# Side-chain replacements in a minibinder against an M48 family metallopeptidase

The target is an M48 family metallopeptidase from the Parcubacteria group.

Target sequence: MRRIFKIINGRLYYISRVKRRKVASSATRRRGGKRSLNYIKYKKDAATLVKERLEHFNTFYNFKYGRVAIRNQKTRWGSCSKKGNLNFNYKIVLLTSKQANYIIVHELCHLKEFNHSQRFWDLVAKVVPDYKEVRSSLRTNGLHLR

Starting binder: MTEEEIKQELLEIARENGGIGINGPKFDLLLTKDGKLFIYIFDPDGPTKRQLTKEEAEKYWEKILEKIKKRREKQ

The two are predicted to dock like this:
């Protein structure tokens, strides 16, 4: 099976080109509950990626946001509070750049449109015009975009 | 590992796996299976893709290898 490799902040990561597999990850991670260790291991790389990409993408929107945090949530890729605090799952480092960028832009656009109206999707499309394909590629069991 | 040894490792991985993506702050680099570096710049109208010049590639290789070496020394 051909693996997709990427480097983030000097660390080599591998991901599948196809949808992430839940069952196969448990088989490759049979080293005593590696999931909590993965959060600790990857949290700083996720924070760096998100911080830098948020700053970049926000040059196109000029929105104001509050705190940015990395989480280990079981159900969400990210969230945006009404106060403008942004949260992102650490597993964003295990995605393609296209997928990660979409998640970041998605939450950034919630600063302006807090629902999924046509106005919200028009904002997303300004920076991620192929968001429909990217959203479809993120269909994995258990994690959502709000 | 020396920087040259790290470079050869990455070239082999790229050859065997069809490339390596390298995440930057506002762009990606792609190391192709043939050992060439491309840059993908994230623009509002879609990403701009081009091959790095020889001078750009030498500069980015230096940065990539130094960061990997530093990161591995911390482990």
């Amino acid at each position: 099976m051909r693996r997709i490799f990427k480097i983030i902040n000097g660390r080599l990561y591998y991901i599948s080109r196809v949808k992430r597999r839940k069952v196969a990850s448990s088989a490759t991670r049979r080293r005593g509950g590696k999931r909590s260790l993965n959060y600790i291991k990857y949290k700083k790389d996720a924070a760096t990626l998100v911080k830098e990409r948020l700053e970049h993408f926000n040059t196109f929107y000029n929105f104001k946001y509050g705190r940015v945090a990395i989480r280990n949530q079981k159900t969400r890729w990210g969230s945006c509070s009404k106060k403008g605090n942004l949260n992102f799952n650490y597993k964003i480092v295990l995605l393609t750049s296209k997928q990660a960028n979409y998640i970041i832009v998605h939450e950034l656009c919630h600063l302006k449109e807090f629902n999924h109206s046509q106005r919200f999707w028009d904002l997303v499309a300004k920076v991620v015009p192929d968001y429909k394909e990217v959203r479809s590629s993120l269909r994995t069991n258990g994690l959502h975009l709000r | 590992m020396t920087e040259e040894e790290i470079k050869q490792e990455l070239l082999e991985i790229a050859r065997e796996n069809g490339g390596i993506g390298i995440n930057g702050p506002k762009f990606d680099l792609l190391l192709t299976k043939d050992g060439k570096l491309f840059i993908y710049i994230f623009d509002p109208d879609g990403p701009t893709k081009r091959q790095l010049t020889k001078e750009e590639a030498e500069k980015y290789w230096e940065k990539i290898l130094e960061k990997i070496k530093k990161r591995r020394e911390k482990q």

Nothing here is measured: every structure and every effect on binding is a computed prediction.

## Step 1: G21E

G21, in the binder's first strand, forms backbone hydrogen bonds with target F5 and I7. Does G21E make a better or a worse binder?

Prediction: A better binder, which becomes the current lead. E21 keeps the strand pairing, lies against target K6, T96 and S97, and hydrogen-bonds to the S97 backbone. Binder N23 also gains a hydrogen bond to target K6. Glutamate probably helps by reaching polar groups that glycine, with no side chain, cannot.

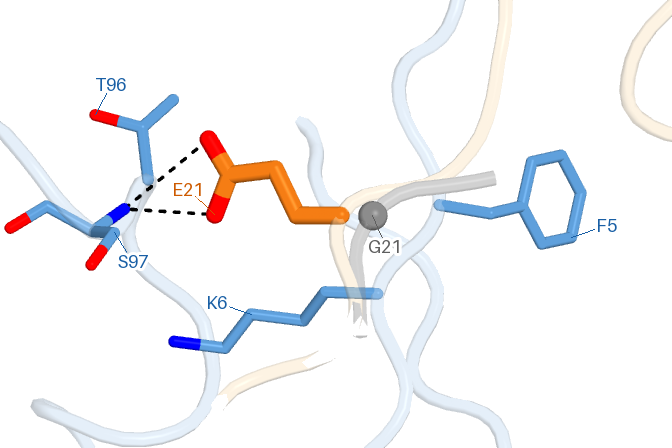
G21E beside target F5, K6, T96 and S97, with the old residue gray, the new side chain orange and target residues blue. Throughout, dashed lines are the polar contacts of just the one model drawn; the description keeps to bonds found in a majority of the models.

## Step 2: I68V

I68, in the binder's second helix, rests against target G10. Would the I68V variant be preferred over the current lead?

Prediction: No; the two are expected to bind similarly, so I68 stays. The shorter valine still reaches G10, which may be enough, although binder K67 loses touch with target N9 and G10.

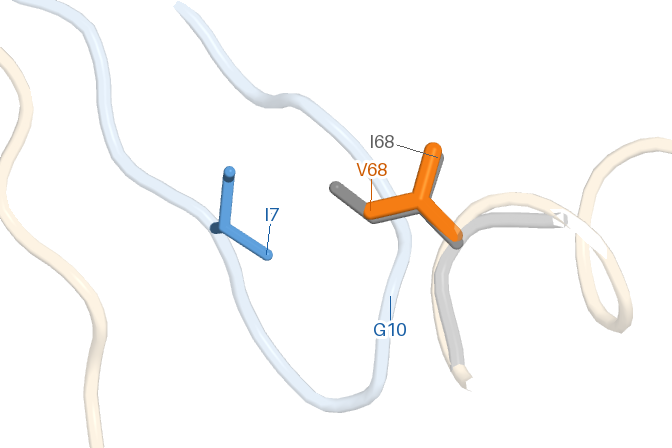
I68V with target I7 and G10.

## Step 3: E21V

Binder E21 pairs with the target strand and reaches target K6, T96 and S97. Does E21V improve affinity?

Prediction: No, computed affinity drops, and E21 stays. Valine preserves the backbone bonds to target F5 and I7 but loses the other contacts. Although valine generally suits strands, it seems too short and nonpolar for this site.

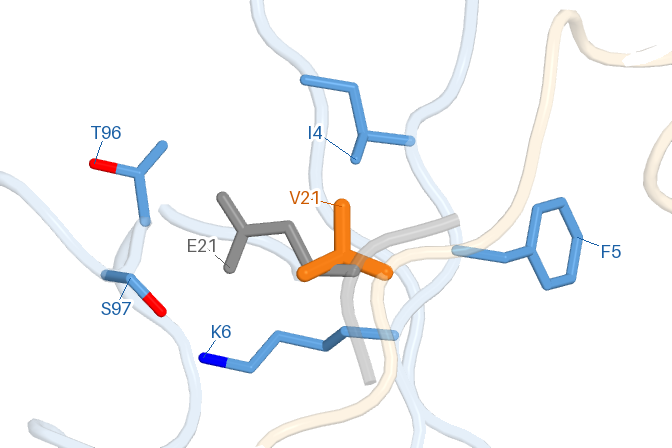
E21V with target I4, F5, K6, T96 and S97.

## Step 4: E21D and P25V

Binder E21 hydrogen-bonds to the backbone of target S97, while P25, in the following binder loop, touches target E52. Do E21D and P25V weaken binding?

Prediction: Yes, modelled binding is far weaker, and neither is kept. The variant cannot be placed reliably on the target. Aspartate's shorter reach or the loss of proline's rigidity could be responsible, but the two effects cannot be separated.

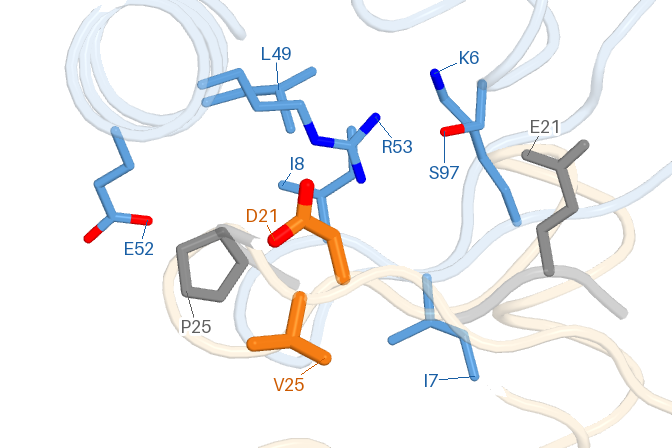
E21D and P25V overlaid on the earlier design's pose, near target K6, I7, E52, R53 and S97.

## Step 5: D43K and D45G

Binder loop residues D43 and D45 make no lasting contact with the target. Do D43K and D45G help or harm binding?

Prediction: They help, and both enter the current lead. G45 forms a backbone hydrogen bond with target K126, while K43 grazes target F60 and V127. Glycine's flexibility may let the loop settle closer, and the change in loop charge may also matter. Neither replacement can take the credit alone.

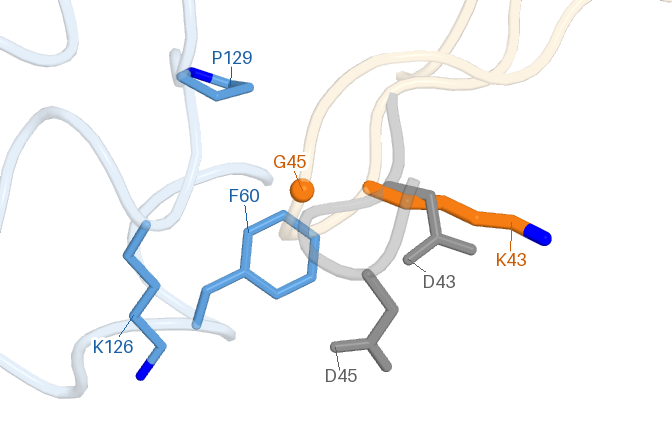
D45G and D43K with target F60, K126 and P129.

## Step 6: N23P and R71E

N23, in the binder's first strand, hydrogen-bonds to target K6, I7 and S97. R71, in its second helix, contacts target N9, G10 and R11 and forms a salt bridge with target D45. Do N23P and R71E make a better or a worse binder?

Prediction: A far worse binder, so the current lead stands. The binder shifts, leaving P23 against target R11 and L12, and E71 against target Y14 and near the like-charged target D45. Proline lacks the backbone NH used in strand pairing, so disrupted pairing and charge repulsion are both plausible causes.

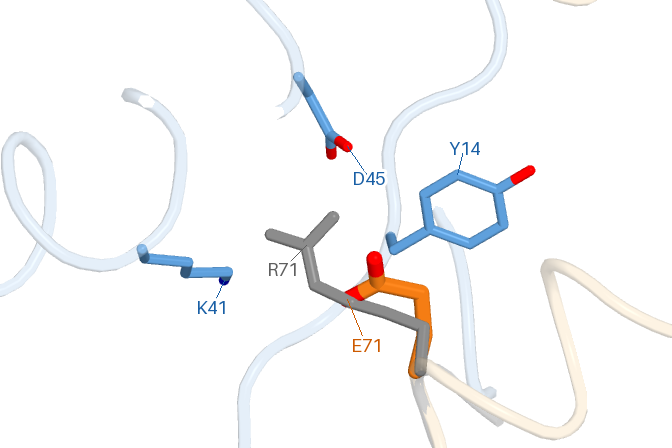
R71E with target Y14, K41 and D45, the old binder overlaid on the new pose.

## Step 7: K26L, K67L and R71H

Binder loop residue K26 touches target H56. In the second helix, K67 meets target N9 and G10, and R71 bonds to target N9 and D45. Would a variant with K26L, K67L and R71H be preferred?

Prediction: No, the current lead is expected to bind far better and stays. L26 still meets H56, but L67 only brushes N9 and G10. H71 lies against target G10 and R11 without arginine's hydrogen bond or salt bridge. Losing these polar links may explain the drop, though no replacement is isolated.

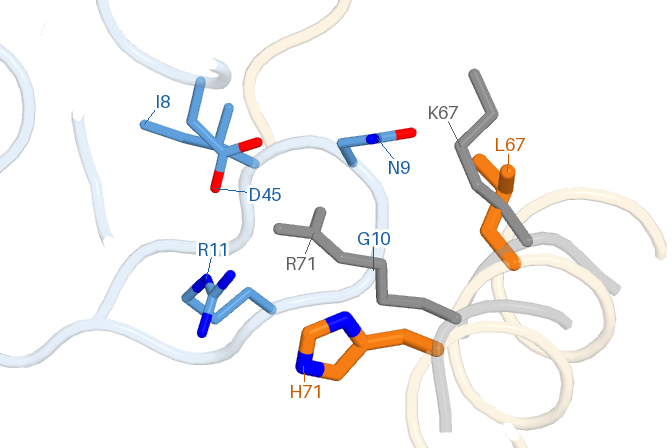
R71H and K67L with target I8, N9, G10, R11 and D45.

## Step 8: I68V

In the current lead, now carrying the altered loop, binder I68 still touches target G10. Does I68V improve affinity here?

Prediction: No, computed affinity is about steady, and I68 stays. V68 keeps the G10 contact, while binder K67 loses its contact with target N9. Isoleucine's extra carbon appears to contribute little.

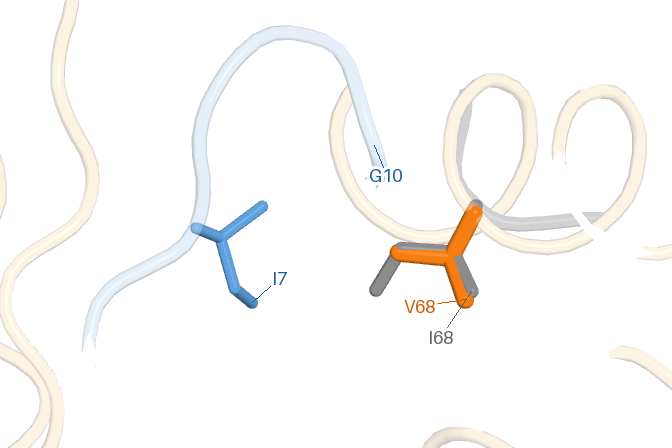
I68V beside target I7 and G10.

## Step 9: E3K and I68V

E3, in the binder's first helix, has no stable target contact, and binder I68 sits against target G10. Do E3K and I68V weaken binding?

Prediction: No, modelled binding looks unaffected, and the current lead is unchanged. K3 finds no target partner, V68 still meets G10, and binder K67 again loses target N9. The charge reversal is probably tolerated because it lies outside the interface.

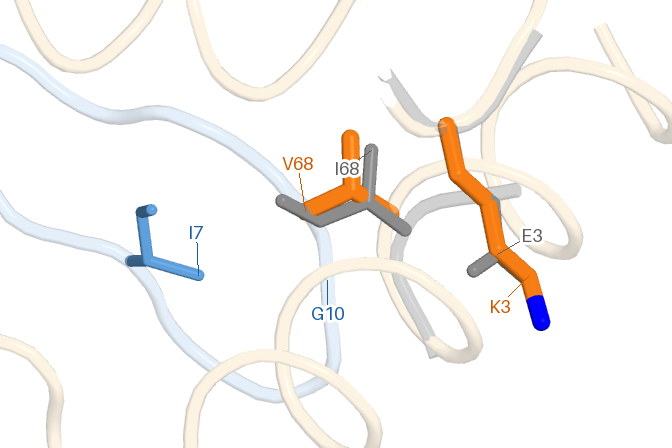
I68V and E3K, with target I7 and G10 drawn.

## Step 10: I13V and E21Q

I13, in the binder's first helix, touches target F5. Binder E21 hydrogen-bonds to both the backbone and the side chain of target S97. Do I13V and E21Q help or harm binding?

Prediction: They harm it and are set aside. V13 still touches F5. Q21 keeps the strand pairing and the bond to the S97 backbone, but loses the S97 side-chain bond and the contact with target T96. Binder N23 also loses its bond to target K6. A neutral amide may suit this site less well than a carboxylate, though V13 could contribute.

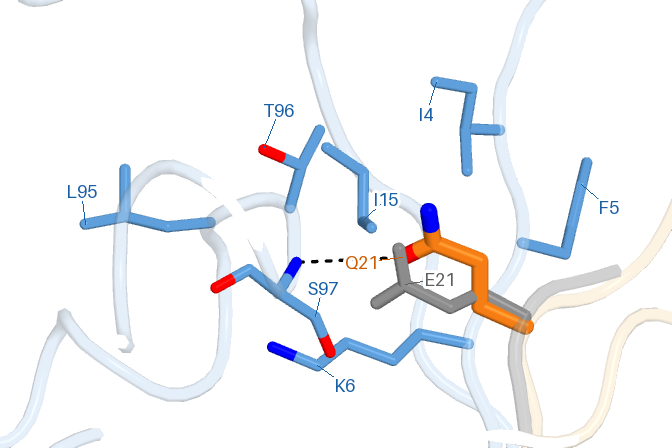
E21Q among target residues including F5, K6, T96 and S97.

## Step 11: E21G, F42M and I68W

Binder E21 reaches target K6, T96 and S97, and binder I68 meets target G10. Binder loop residue F42 lies against target R53 and F57. Do E21G, F42M and I68W make a better or a worse binder?

Prediction: A far worse binder, and none is kept. No dependable bound arrangement emerges. Glycine already compares poorly with glutamate in step 1, and removing the ring at 42 or crowding position 68 may add to the cost.

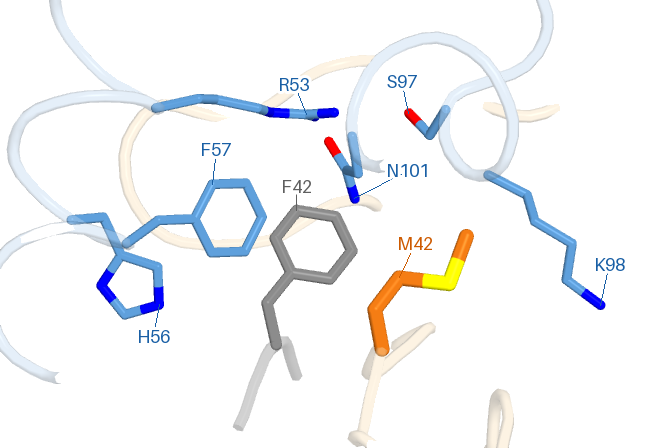
F42M overlaid on the earlier design's pose, near target R53, H56, F57 and N101.

## Step 12: N17F, D28E and P44L

Binder loop residues N17 and P44 touch target F5 and F60, respectively. D28, in the binder's second strand, forms a salt bridge with target R53 and a hydrogen bond with target S97. Would a variant with N17F, D28E and P44L be preferred?

Prediction: No, the current lead is expected to bind better and stays. F17 still meets F5, and L44 touches target F60 and K126. E28 keeps the S97 bond but loses the salt bridge, perhaps because its longer chain misplaces the charge. Binder N23 also loses its bond to target K6. New contacts elsewhere, with target I4 and N9, apparently do not compensate.

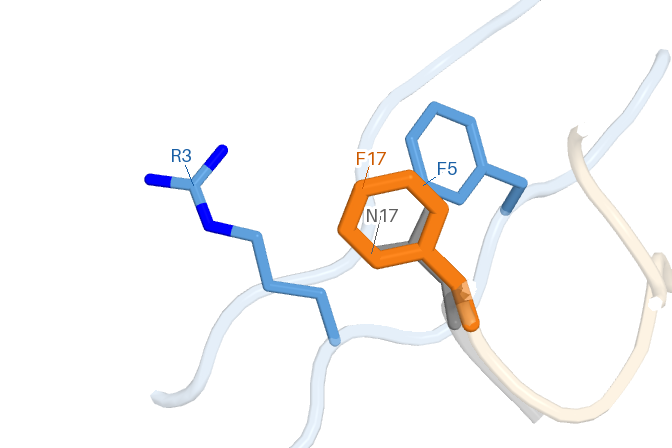
N17F with target R3 and F5.

## Step 13: G24F, G45V and R71Y

Binder loop glycines G24 and G45 bond through their backbones to target R53 and K126, respectively, and binder R71 pairs with target D45. Do G24F, G45V and R71Y improve affinity?

Prediction: No, computed affinity drops sharply, and all are discarded. The binder's placement is too uncertain to read contacts from. Larger residues may resist loop shapes open to glycine, and tyrosine cannot supply arginine's charge, but these explanations are tentative.

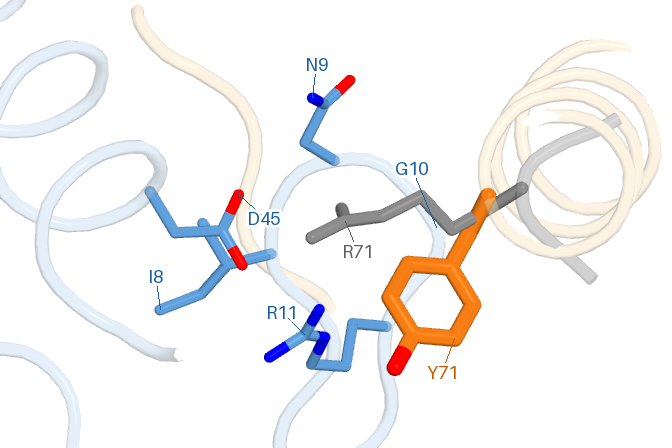
R71Y overlaid on the earlier design's pose, near target N9, G10, R11 and D45.

## Step 14: L10I, F42W and R71E

L10, in the binder's first helix, touches target I7. Binder F42 rests on target R53 and F57, and binder R71 bonds to target N9 and D45. Do L10I, F42W and R71E weaken binding?

Prediction: Yes, modelled binding weakens, so the current lead stands. I10 keeps the I7 contact. W42 keeps F57 but trades R53 for target K98 and N101. E71 forms a salt bridge with target R11 in place of the N9 and D45 links, and binder E21 fits less closely against target K6 and S97. The new contacts seem to be worth less than those lost.

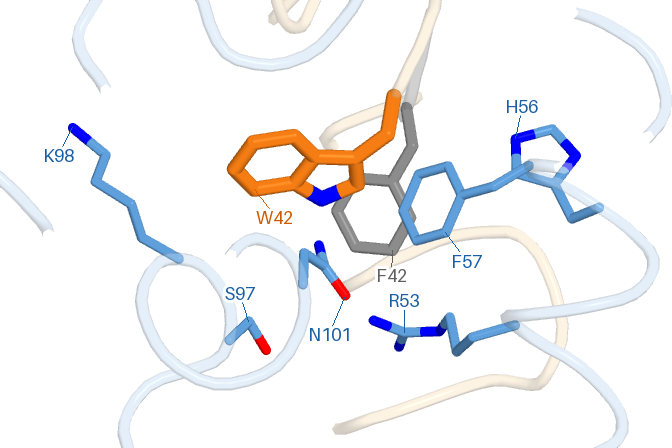
F42W with target R53, H56, F57, S97, K98 and N101.

## Step 15: E3K, Y40E and I68V

Neither binder E3 nor Y40, in the binder's third strand, contacts the target consistently. Binder I68 touches target G10. Do E3K, Y40E and I68V help or harm binding?

Prediction: They help, and all three join the current lead. V68 now touches target I7 as well as G10, while K3 and E40 have no regular target partner. Step 9 makes the other two replacements in the same lead without benefit, so the gain points to Y40E, at least in their company. The contacts do not explain how it acts.

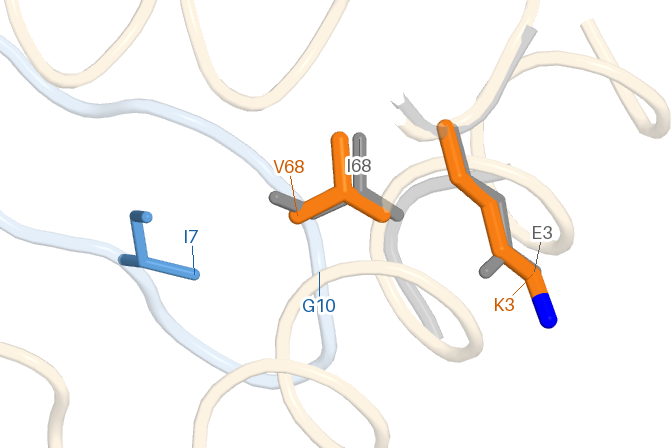
I68V and E3K, shown with target I7 and G10.

## Step 16: P25I and R72E

Binder P25 lies against target E52, while R72, in the binder's second helix, has no lasting target contact. Do P25I and R72E make a better or a worse binder?

Prediction: A far worse binder, and neither is kept. The variant has no trustworthy position on the target. As in step 4, losing proline may loosen the loop, but both steps include another replacement, so its role remains uncertain.

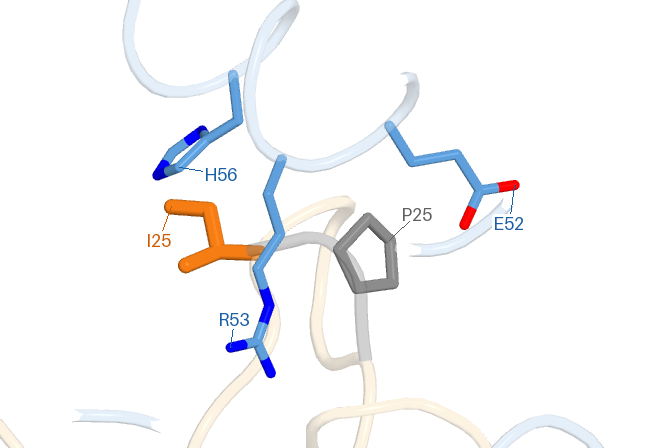
P25I overlaid on the earlier design's pose, near target E52, R53 and H56.

## Step 17: N23F and F42D

The side chain of binder N23 hydrogen-bonds to target K6 and S97, and binder F42 lies against target R53 and F57. Would a variant with N23F and F42D be preferred?

Prediction: No, the current lead is expected to bind better and stays. F23 keeps its backbone pairing and reaches target L49, E52 and R53, but loses the side-chain hydrogen bonds. D42 still touches F57 and bonds to target N101, but leaves R53. The added contacts may not repay the loss of asparagine's bonds and the ring at 42.

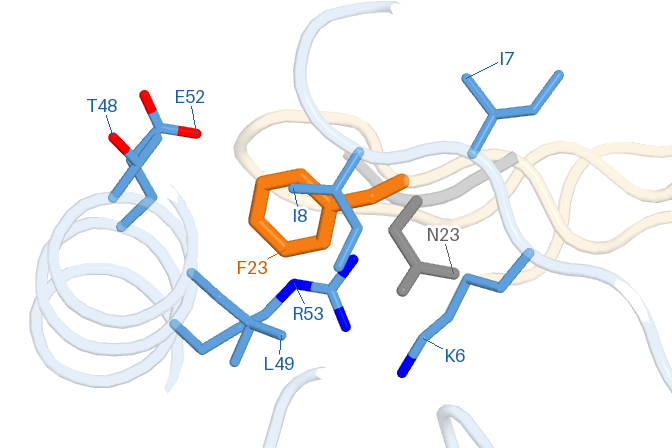
N23F among target residues including K6, I8, L49, E52 and R53.

## Step 18: I13Y

Binder I13 rests against target F5. Does I13Y improve affinity?

Prediction: No, computed affinity stays about level, and I13 remains. Y13 touches target L12 instead of F5, probably exchanging one nonpolar contact for another of similar value.

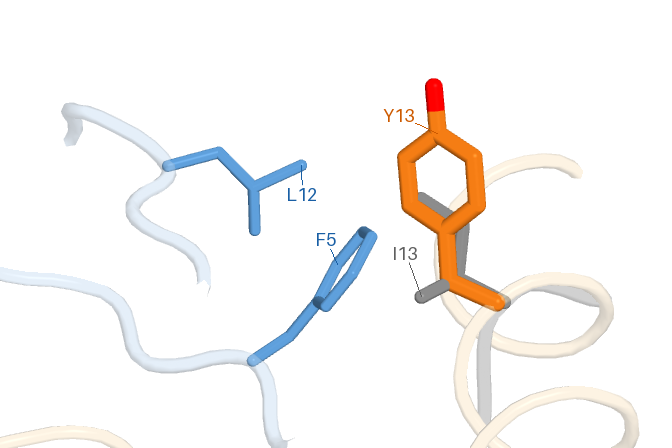
I13Y with target F5 and L12.

## The best design and what the target wants

The best design comes from step 15. It carries E3K, G21E, Y40E, D43K, D45G and I68V, and is predicted to bind far better than the start, with a confidently modelled interface.

Final binder: MTKEEIKQELLEIARENGGIEINGPKFDLLLTKDGKLFIEIFKPGGPTKRQLTKEEAEKYWEKILEKVKKRREKQ

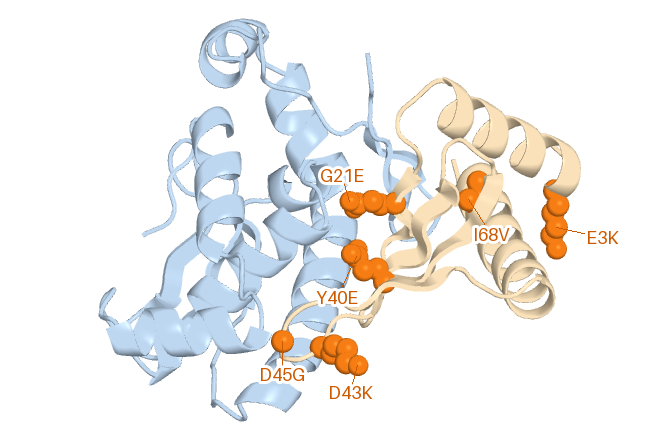
The whole final complex, with the target pale blue, the binder pale orange and side chains that differ from the start as orange spheres.

The predictions favor a binder strand, positions 20 to 23, paired with target F5 to I7 and flanked by nonpolar side chains at binder 10 and 13. The clearest preference is glutamate at 21, reaching target K6, T96 and S97. Glutamate at binder 40 is also favored, without a direct contact.

Other preferences rest on combined replacements and are less certain. The favored designs keep binder N23 for its hydrogen bonds, the short acid D28 and aromatic F42 against target R53, and the long, positive R71 opposite target D45. In the binder loops they retain G24 and P25, with K43 and G45 near target F60 and K126.

Binder position 13 tolerates tyrosine, and 68 tolerates valine. The predictions argue against short or uncharged residues at 21 and, more tentatively, against proline in the pairing strand, bulk in place of loop glycines, and giving up existing polar bonds merely to touch more of the target.